Reshaping a nanobody against a bacterial GIY-YIG nuclease

The target, a bacterial GIY-YIG nuclease family protein: MAWVYILRCADGSYYVGSTRNLAARVDQHNAGSGATYTRTRRPVELVFFEETDSIAEAYAWEKRIQGWSRVKREALIRRDFEGLKGLGKHRVEPG

The starting nanobody, numbered sequentially along its chain: EVQLVESGGGLVQAGGSLRLSCVASGIILRGYITAWYRQPPGNERDWVATIYKNTILYADSVKGRFTVSRDNAKNTLYLQMNSLEPEDTATYYCWDSRDAIWGQGTLVTVSS

Here is the predicted structure of the unmutated complex.
Amino acid sequence: MAWVYILRCADGSYYVGSTRNLAARVDQHNAGSGATYTRTRRPVELVFFEETDSIAEAYAWEKRIQGWSRVKREALIRRDFEGLKGLGKHRVEPG
Amino acid sequence: EVQLVESGGGLVQAGGSLRLSCVASGIILRGYITAWYRQPPGNERDWVATIYKNTILYADSVKGRFTVSRDNAKNTLYLQMNSLEPEDTATYYCWDSRDAIWGQGTLVTVSS
């Protein structure tokens, strides 16, 4: 069991990660011990997460989402996939 | 438009309990990630708990003492706070992921 997730940082930027323990990881980010990127951009908000069967799958999703535009990440956060028709749709693939 | 309204805060002695409510309009809470945050006086906002579908996550500092629940018929998020400590003193905020909006907050003061 693993998770891919998105944090919204205080400066409005997004951080995408993967983990085996989501609650502990969110705590780490907000305590300033998560990642260099988020340490200086706290507080952070957990705006998206999905469970995956393995950490390898979660990591694959992390890498894929990191390549998306801000608009596409925001559409994922809002669960507005029909609003993404024609806008980078071929880059949104599960698995 | 999306609105979140927190209520239920107040003054309570250490060891006591409070139940906070967050009534939402313009969004169906069940469909999105919703969360409780808190801001202690003079400090930054801290994450408390998150709920999405059947997944509930708690910060380590509140696990076992706080319980999140959601009443879908009332479109309301709850935070049951038990075994309160002075360190729990903060303004508590409801938050949703769709629009990343905050309520106005409800103040909880825990006296020793």

All structures and outcomes described here were computed, and none was measured.

The first step, Y52I+D99H, was predicted to bind far less well than the starting design. The binder's Tyr52, in CDR2, had rested against the target's Phe49 and Arg79 and hydrogen-bonded to the arginine, while Asp99 in CDR3 had no stable contact. The variant could not be placed reliably. Isoleucine cannot make that hydrogen bond, a plausible cost, though His99 may have contributed. The starting design remained the current lead.

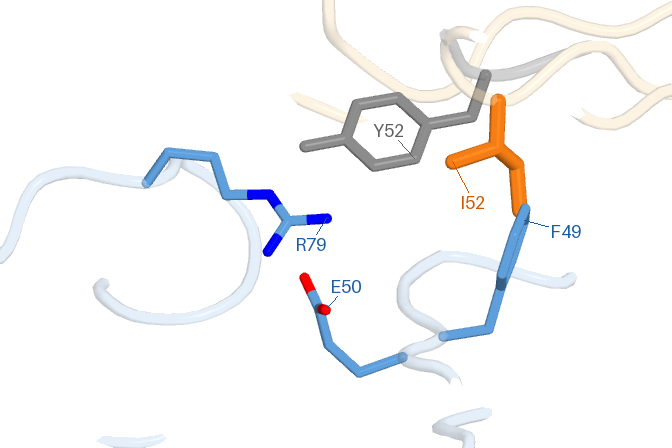
Y52I laid onto the earlier pose near the target's Phe49 and Arg79, with the old side chain gray, the new one orange and target residues blue. In every panel, a dashed line is a polar contact in that particular model; a bond that most other predictions lack is treated as absent in the text.

The R98K+A100L replacements greatly enhanced predicted affinity, and the variant became the current lead. Both sit in CDR3. Arg98 had leaned on the target's Arg78, which Lys98 only grazed. Ala100 had hardly reached the target's Arg8, whereas Leu100 settled against both Arg8 and Val47. Extra nonpolar contact may have helped, as may less crowding between positive charges, but the two effects could not be separated.

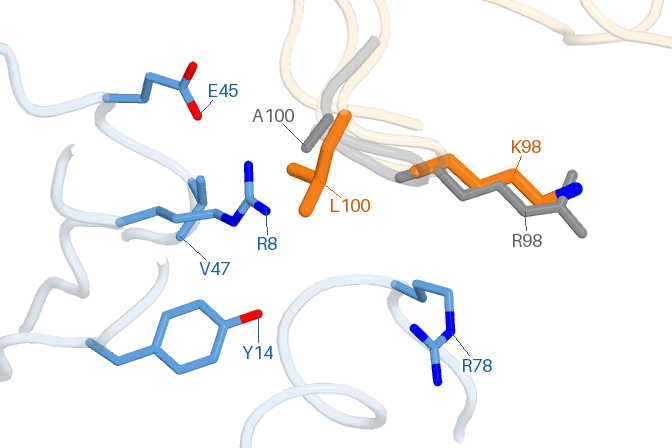
A100L and R98K with the target's Arg8, Val47 and Arg78.

Modelling placed I33L+Y52D above the current lead, and both replacements were kept. In CDR1, Ile33 had touched the target's Phe48 and Phe49; Leu33 extended that contact along the strand to Leu46 and Val47. Asp52 stayed against Phe49 and exchanged the tyrosine's hydrogen bond for a salt bridge with the target's Arg79. Broader hydrophobic contact and a complementary charge together seemed to outweigh the binder's Leu100 slipping off Val47.

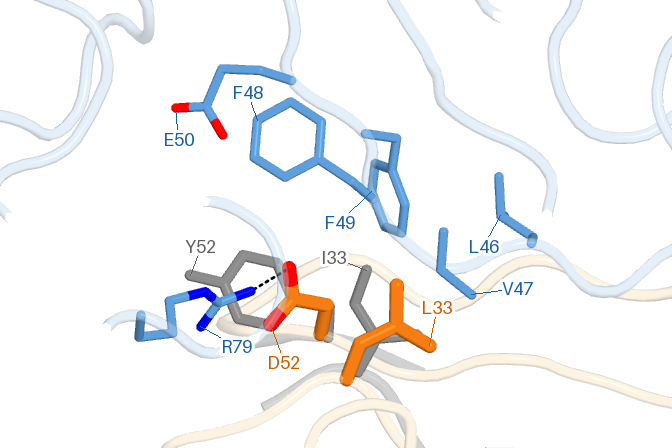
I33L and Y52D beside the target's Leu46 to Phe49 and Arg79.

With D52Y+L100Y, the binder's predicted hold on the target was much weaker, and the pair was dropped. No dependable binding arrangement emerged. Restoring tyrosine at binder position 52 removed the charge that paired with the target's Arg79, while Tyr100 put a bulky ring where leucine had met the target's Arg8. Either could have been responsible.

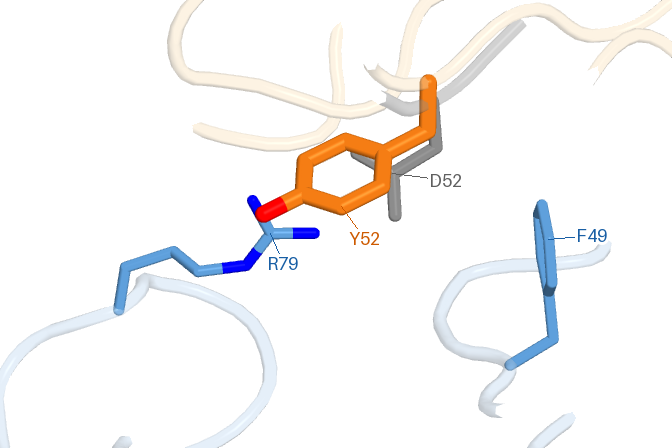
D52Y laid onto the earlier pose, with the target's Phe49 and Arg79.

For L33E+K98Q, computed affinity was far lower than the current lead's, and neither replacement was kept. The nanobody bound in a different arrangement. Glu33 hydrogen-bonded to the target's Tyr59 and formed a salt bridge with Lys63, but also lay near the like-charged Glu62. Gln98 brushed the target's Thr36 and Tyr37. A carboxylate probably suited the hydrophobic strand poorly, and the new polar contacts did not make up for leaving it.

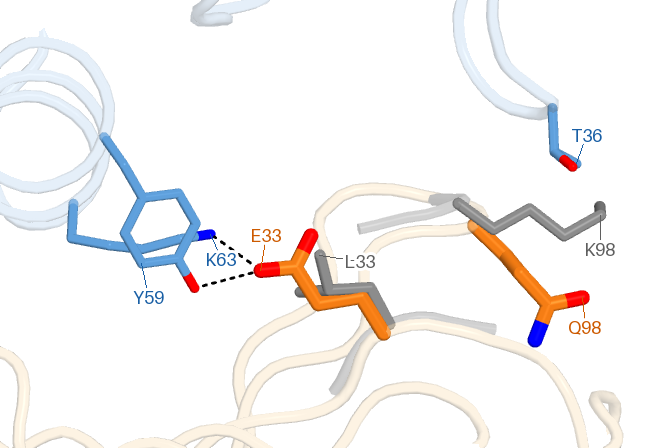
L33E and K98Q near the target's Thr36, Tyr59 and Lys63, with the old binder laid onto the new pose.

The G31N+L33R variant was expected to fall far short of the current lead, which stayed in place. Gly31, in CDR1, had been just within reach of the target's Arg79, and Leu33 had covered the strand from Leu46 to Phe49. The variant's position on the target was uncertain. A long, charged arginine against that nonpolar patch was the likelier problem, although losing glycine's flexibility could also have mattered.

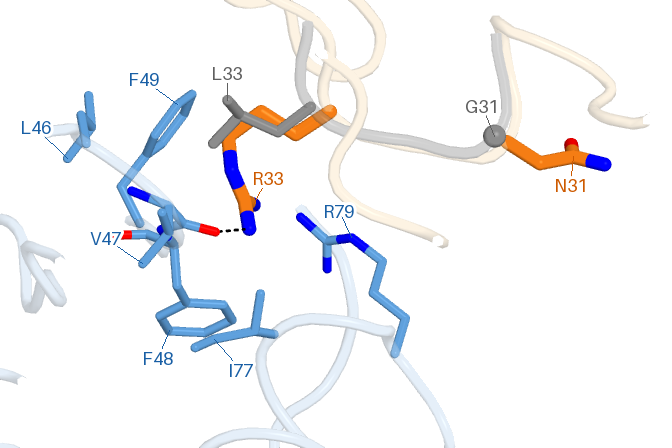
L33R and G31N with the target's Leu46 to Phe49 and Arg79.

The G31Y+W95Y replacements raised predicted affinity and were carried forward. Tyr31, like the glycine before it, only skimmed the target's Arg79. In CDR3, Tyr95 preserved the tryptophan's contacts with the target's Glu45 and Val47 and added a hydrogen bond to Glu45. The binder's framework Tyr37 also regained a hydrogen bond to the backbone of the target's Leu46. The visible gains favored an explanation at position 95, where a hydroxyl suited the neighboring carboxylate, but W95Y was not tested alone.

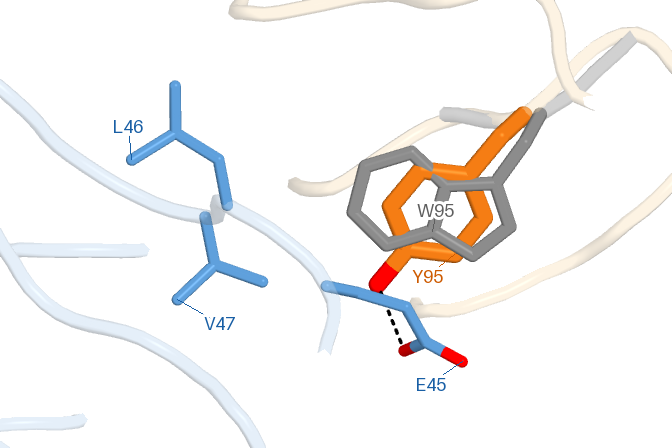
W95Y beside the target's Glu45, Leu46 and Val47.

The calculations put Y32K+L33W far below the current lead, so it was set aside. They found no convincing way to seat this variant. The binder's Tyr32 had lain against the target's Arg79, where lysine would bring like charges together. Tryptophan at binder position 33 remained hydrophobic but may have been too large for the space leucine occupied.

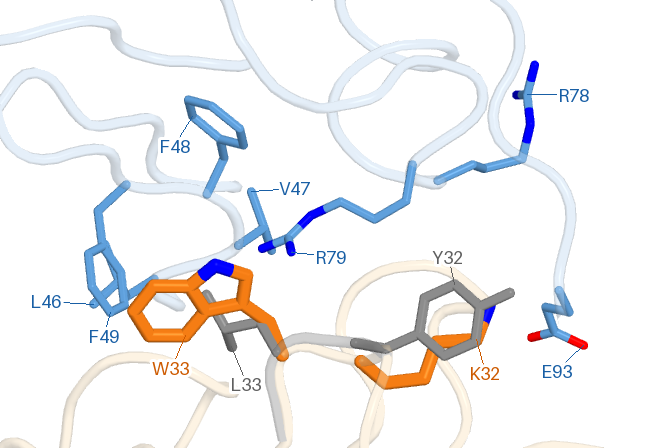
L33W and Y32K laid onto the earlier pose, with the target's Leu46 to Phe49, Arg78 and Arg79.

In the Y31D+L33M variant, the modelled grip on the target was much weaker, and the current lead stood. Its placement was unresolved, which the earlier contacts did little to explain. Aspartate might have complemented the target's Arg79, which Tyr31 had scarcely met, and methionine is a fairly mild substitute for leucine. The loop may have needed the tyrosine, or the target's strand may have preferred leucine's branched shape.

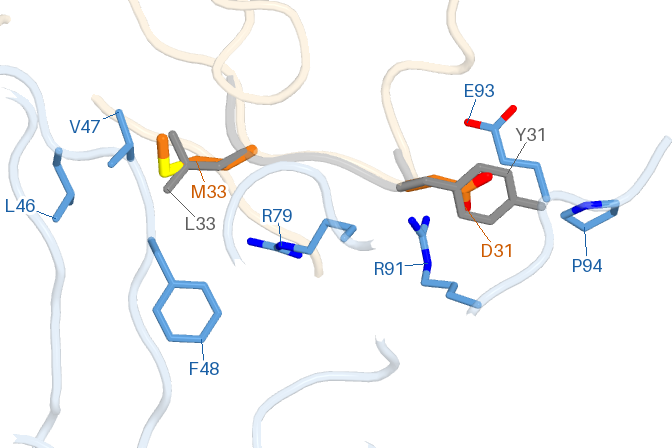
L33M and Y31D laid onto the earlier pose near the target's Leu46, Val47, Phe48 and Arg79.

Predicted affinity for L33R+A59K was far lower, and this pair was also discarded. The binder's Ala59, in CDR2, had lightly touched the target's Asp27, so lysine might have offered a favorable charge, but no trustworthy complex formed in the model. Arg33 had now fared badly with two different partners, strengthening the inference that charge was unwelcome against the target's hydrophobic strand.

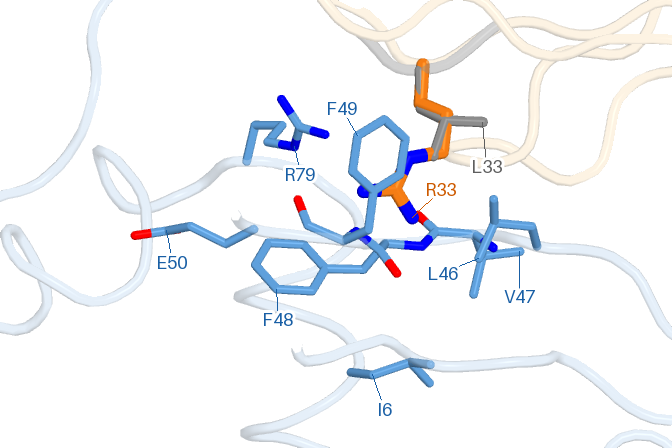
L33R laid onto the earlier pose, facing the target's Leu46 to Phe49.

The Y31K+D52Y variant was predicted to underperform the current lead by a wide margin and was not retained. The binder shifted, leaving neither Lys31 nor Tyr52 in lasting contact with the target. The salt bridge to the target's Arg79 disappeared, and relieving an unfavorable approach between that arginine and the binder's Lys53 did not compensate. Removing a negative charge while adding a positive one probably made this face less suited to Arg79.

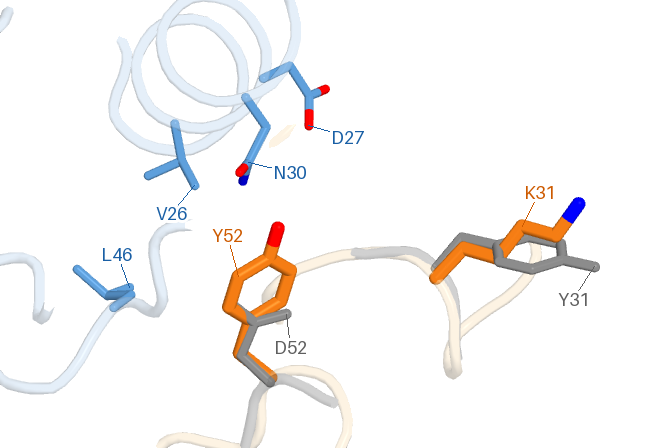
D52Y and Y31K with the target's Val26, Asp27, Asn30 and Leu46, the old binder laid onto the new pose.

The T50F+Y95L replacements sharply reduced computed affinity and went no further. The binder's Thr50, in CDR2, had fitted against the target's Leu46, and Tyr95 had engaged Glu45 and Val47. The variant had no well-defined position. Phenylalanine may have overfilled the threonine's space, while leucine could not supply the tyrosine's hydrogen bond.

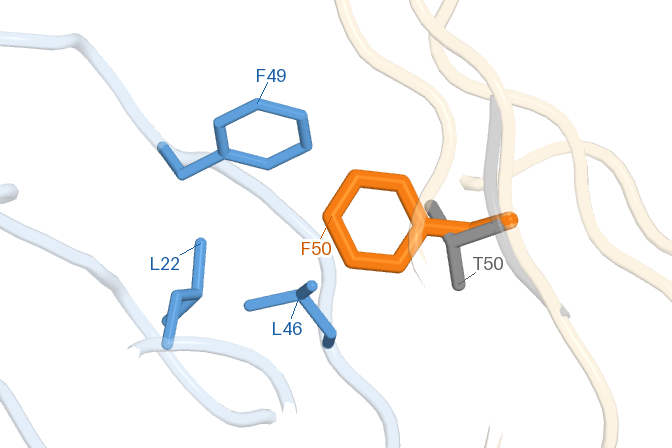
T50F laid onto the earlier pose near the target's Leu22, Leu46 and Phe49.

Modelling ranked D52Y+L57V well beneath the current lead, leaving that design in place. Tyr52 lay against the target's Phe49 and Arg79, with a hydrogen bond instead of the salt bridge. In CDR2, Val57 retained leucine's contacts with the target's Leu22, Ala23 and Phe49. Elsewhere, the binder's Leu33 lost touch with Leu46, and its Asp60 approached the target's like-charged Asp27, although Lys53 moved clear of Arg79. Losing the charge pair and loosening the fit may both have contributed.

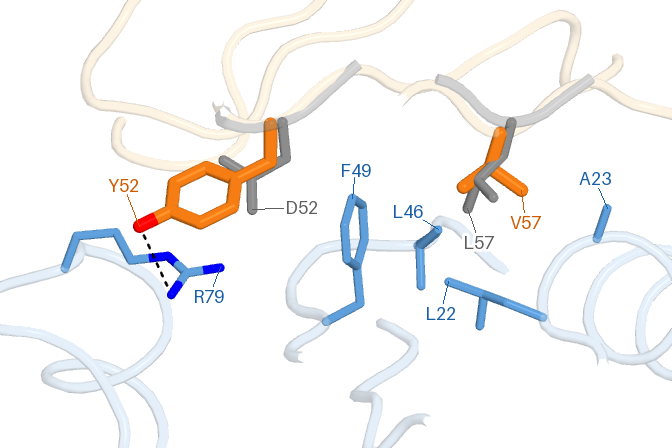
L57V and D52Y with the target's Leu22, Ala23, Leu46, Phe49 and Arg79.

With D52T+L57F, the expected hold on the target was much weaker, and the current lead was unchanged. The model could not settle on a binding arrangement. Neutral Thr52 could not form a salt bridge with the target's Arg79, and Phe57 may have been too bulky where the target's Leu22 and Ala23, in a helix, met Phe49.

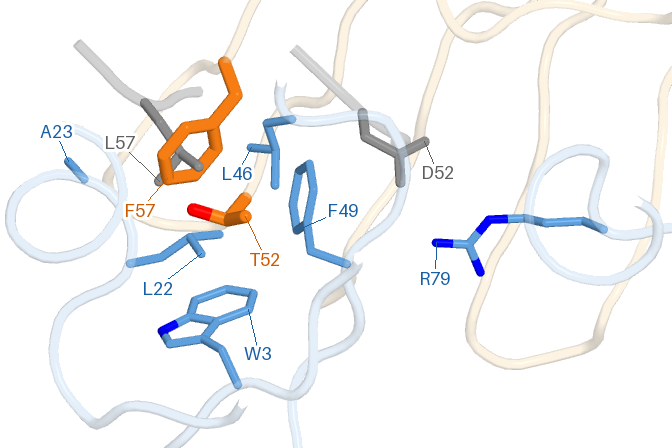
L57F and D52T near the target's Leu22, Ala23, Phe49 and Arg79.

For L33V+L57V, modelled affinity was far lower, and both leucines stayed. The variant could not be positioned with confidence. Each replacement preserved hydrophobic character but shortened the side chain, so the binder may have lost reach toward both the target's strand and its neighboring helix.

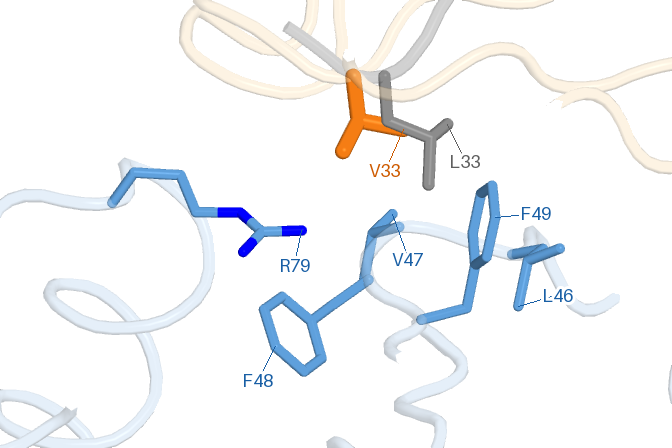
L33V beside the target's Leu46 to Phe49, with Arg79 also drawn.

The Y31F+Y95L variant was predicted to trail the current lead badly and was rejected. The binder moved on the target, with Phe31 still only brushing Arg79. Leu95 kept just a faint contact with the target's Glu45, losing the hydrogen bond and Val47, and the binder's Ser97 also left Val47. A new salt bridge between the binder's Lys53 and the target's Glu50 did not rescue it. Together with the earlier Leu95 variant, this suggested that position 95 benefited from an aromatic ring.

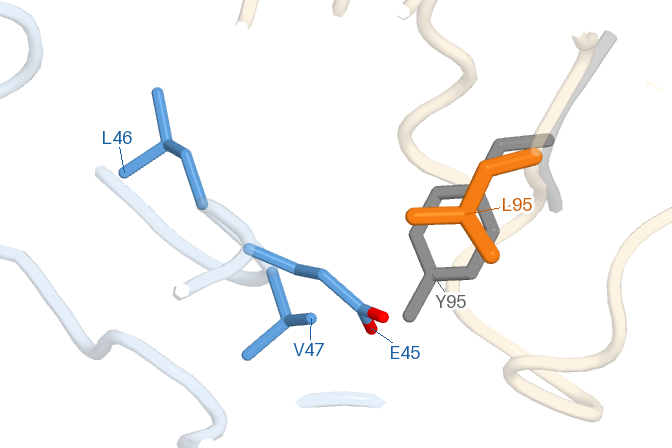
Y95L with the target's Glu45, Leu46 and Val47.

The L33F+Y58R replacements greatly lowered predicted affinity and were not adopted. No reliable complex was obtained. Phenylalanine may have fitted the target's strand less well than Leu33, as suspected for tryptophan. The binder's Tyr58, in CDR2, had only grazed the target's Ala23, so its contacts revealed little about the arginine's effect.

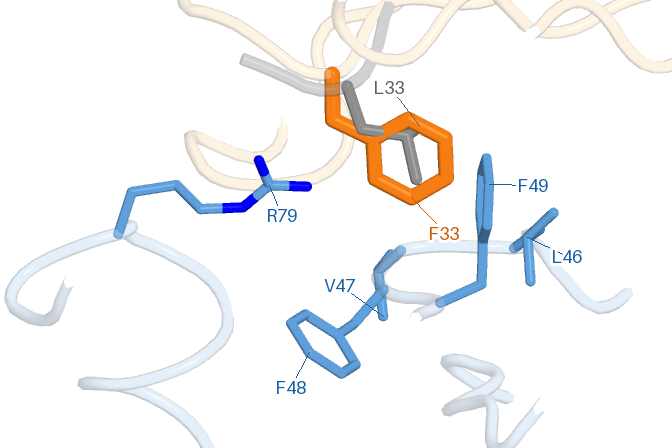
L33F laid onto the earlier pose, with the target's Leu46 to Phe49 and Arg79.

The best design overall combined G31Y+I33L+Y52D+W95Y+R98K+A100L. It had a confidently modelled interface and was predicted to bind far better than the starting nanobody.

Its sequence: EVQLVESGGGLVQAGGSLRLSCVASGIILRYYLTAWYRQPPGNERDWVATIDKNTILYADSVKGRFTVSRDNAKNTLYLQMNSLEPEDTATYYCYDSKDLIWGQGTLVTVSS

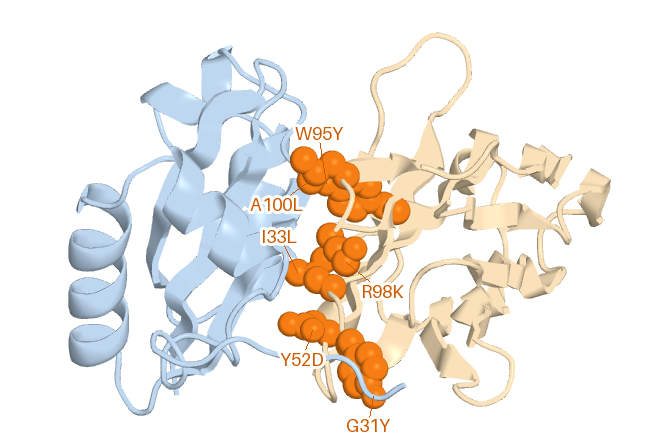
The whole final complex, with the target pale blue, the binder pale orange and side chains that differ from the start as orange spheres.

The predictions favored a binder that covered the target's strand from Glu45 to Phe49 with closely fitted side chains. Leucine at binder position 33 spanned its hydrophobic stretch, helped by Thr50, Thr55 and Ser97. At the Glu45 end, the favored arrangement was aromatic contact from the binder's Tyr37, Tyr95 and Trp102, with hydrogen bonds from the tyrosines. The target's neighboring helix was met by the binder's hydrophobic Trp47 and Leu57 and by the backbone of Asp60. The target's Arg79 was best served by a negative charge at binder position 52 with Tyr32 alongside, and its Arg8 by nonpolar Leu100.

The predictions argued against charged, bulkier or shorter side chains at binder position 33, and even methionine appeared only in a much poorer variant. They also disfavored giving up Asp52, adding positive charge near the target's Arg79, resizing Leu57, enlarging Thr50 or removing the ring at position 95. Because every replacement came with a partner, these preferences remained inferences, best supported where several different pairs pointed the same way.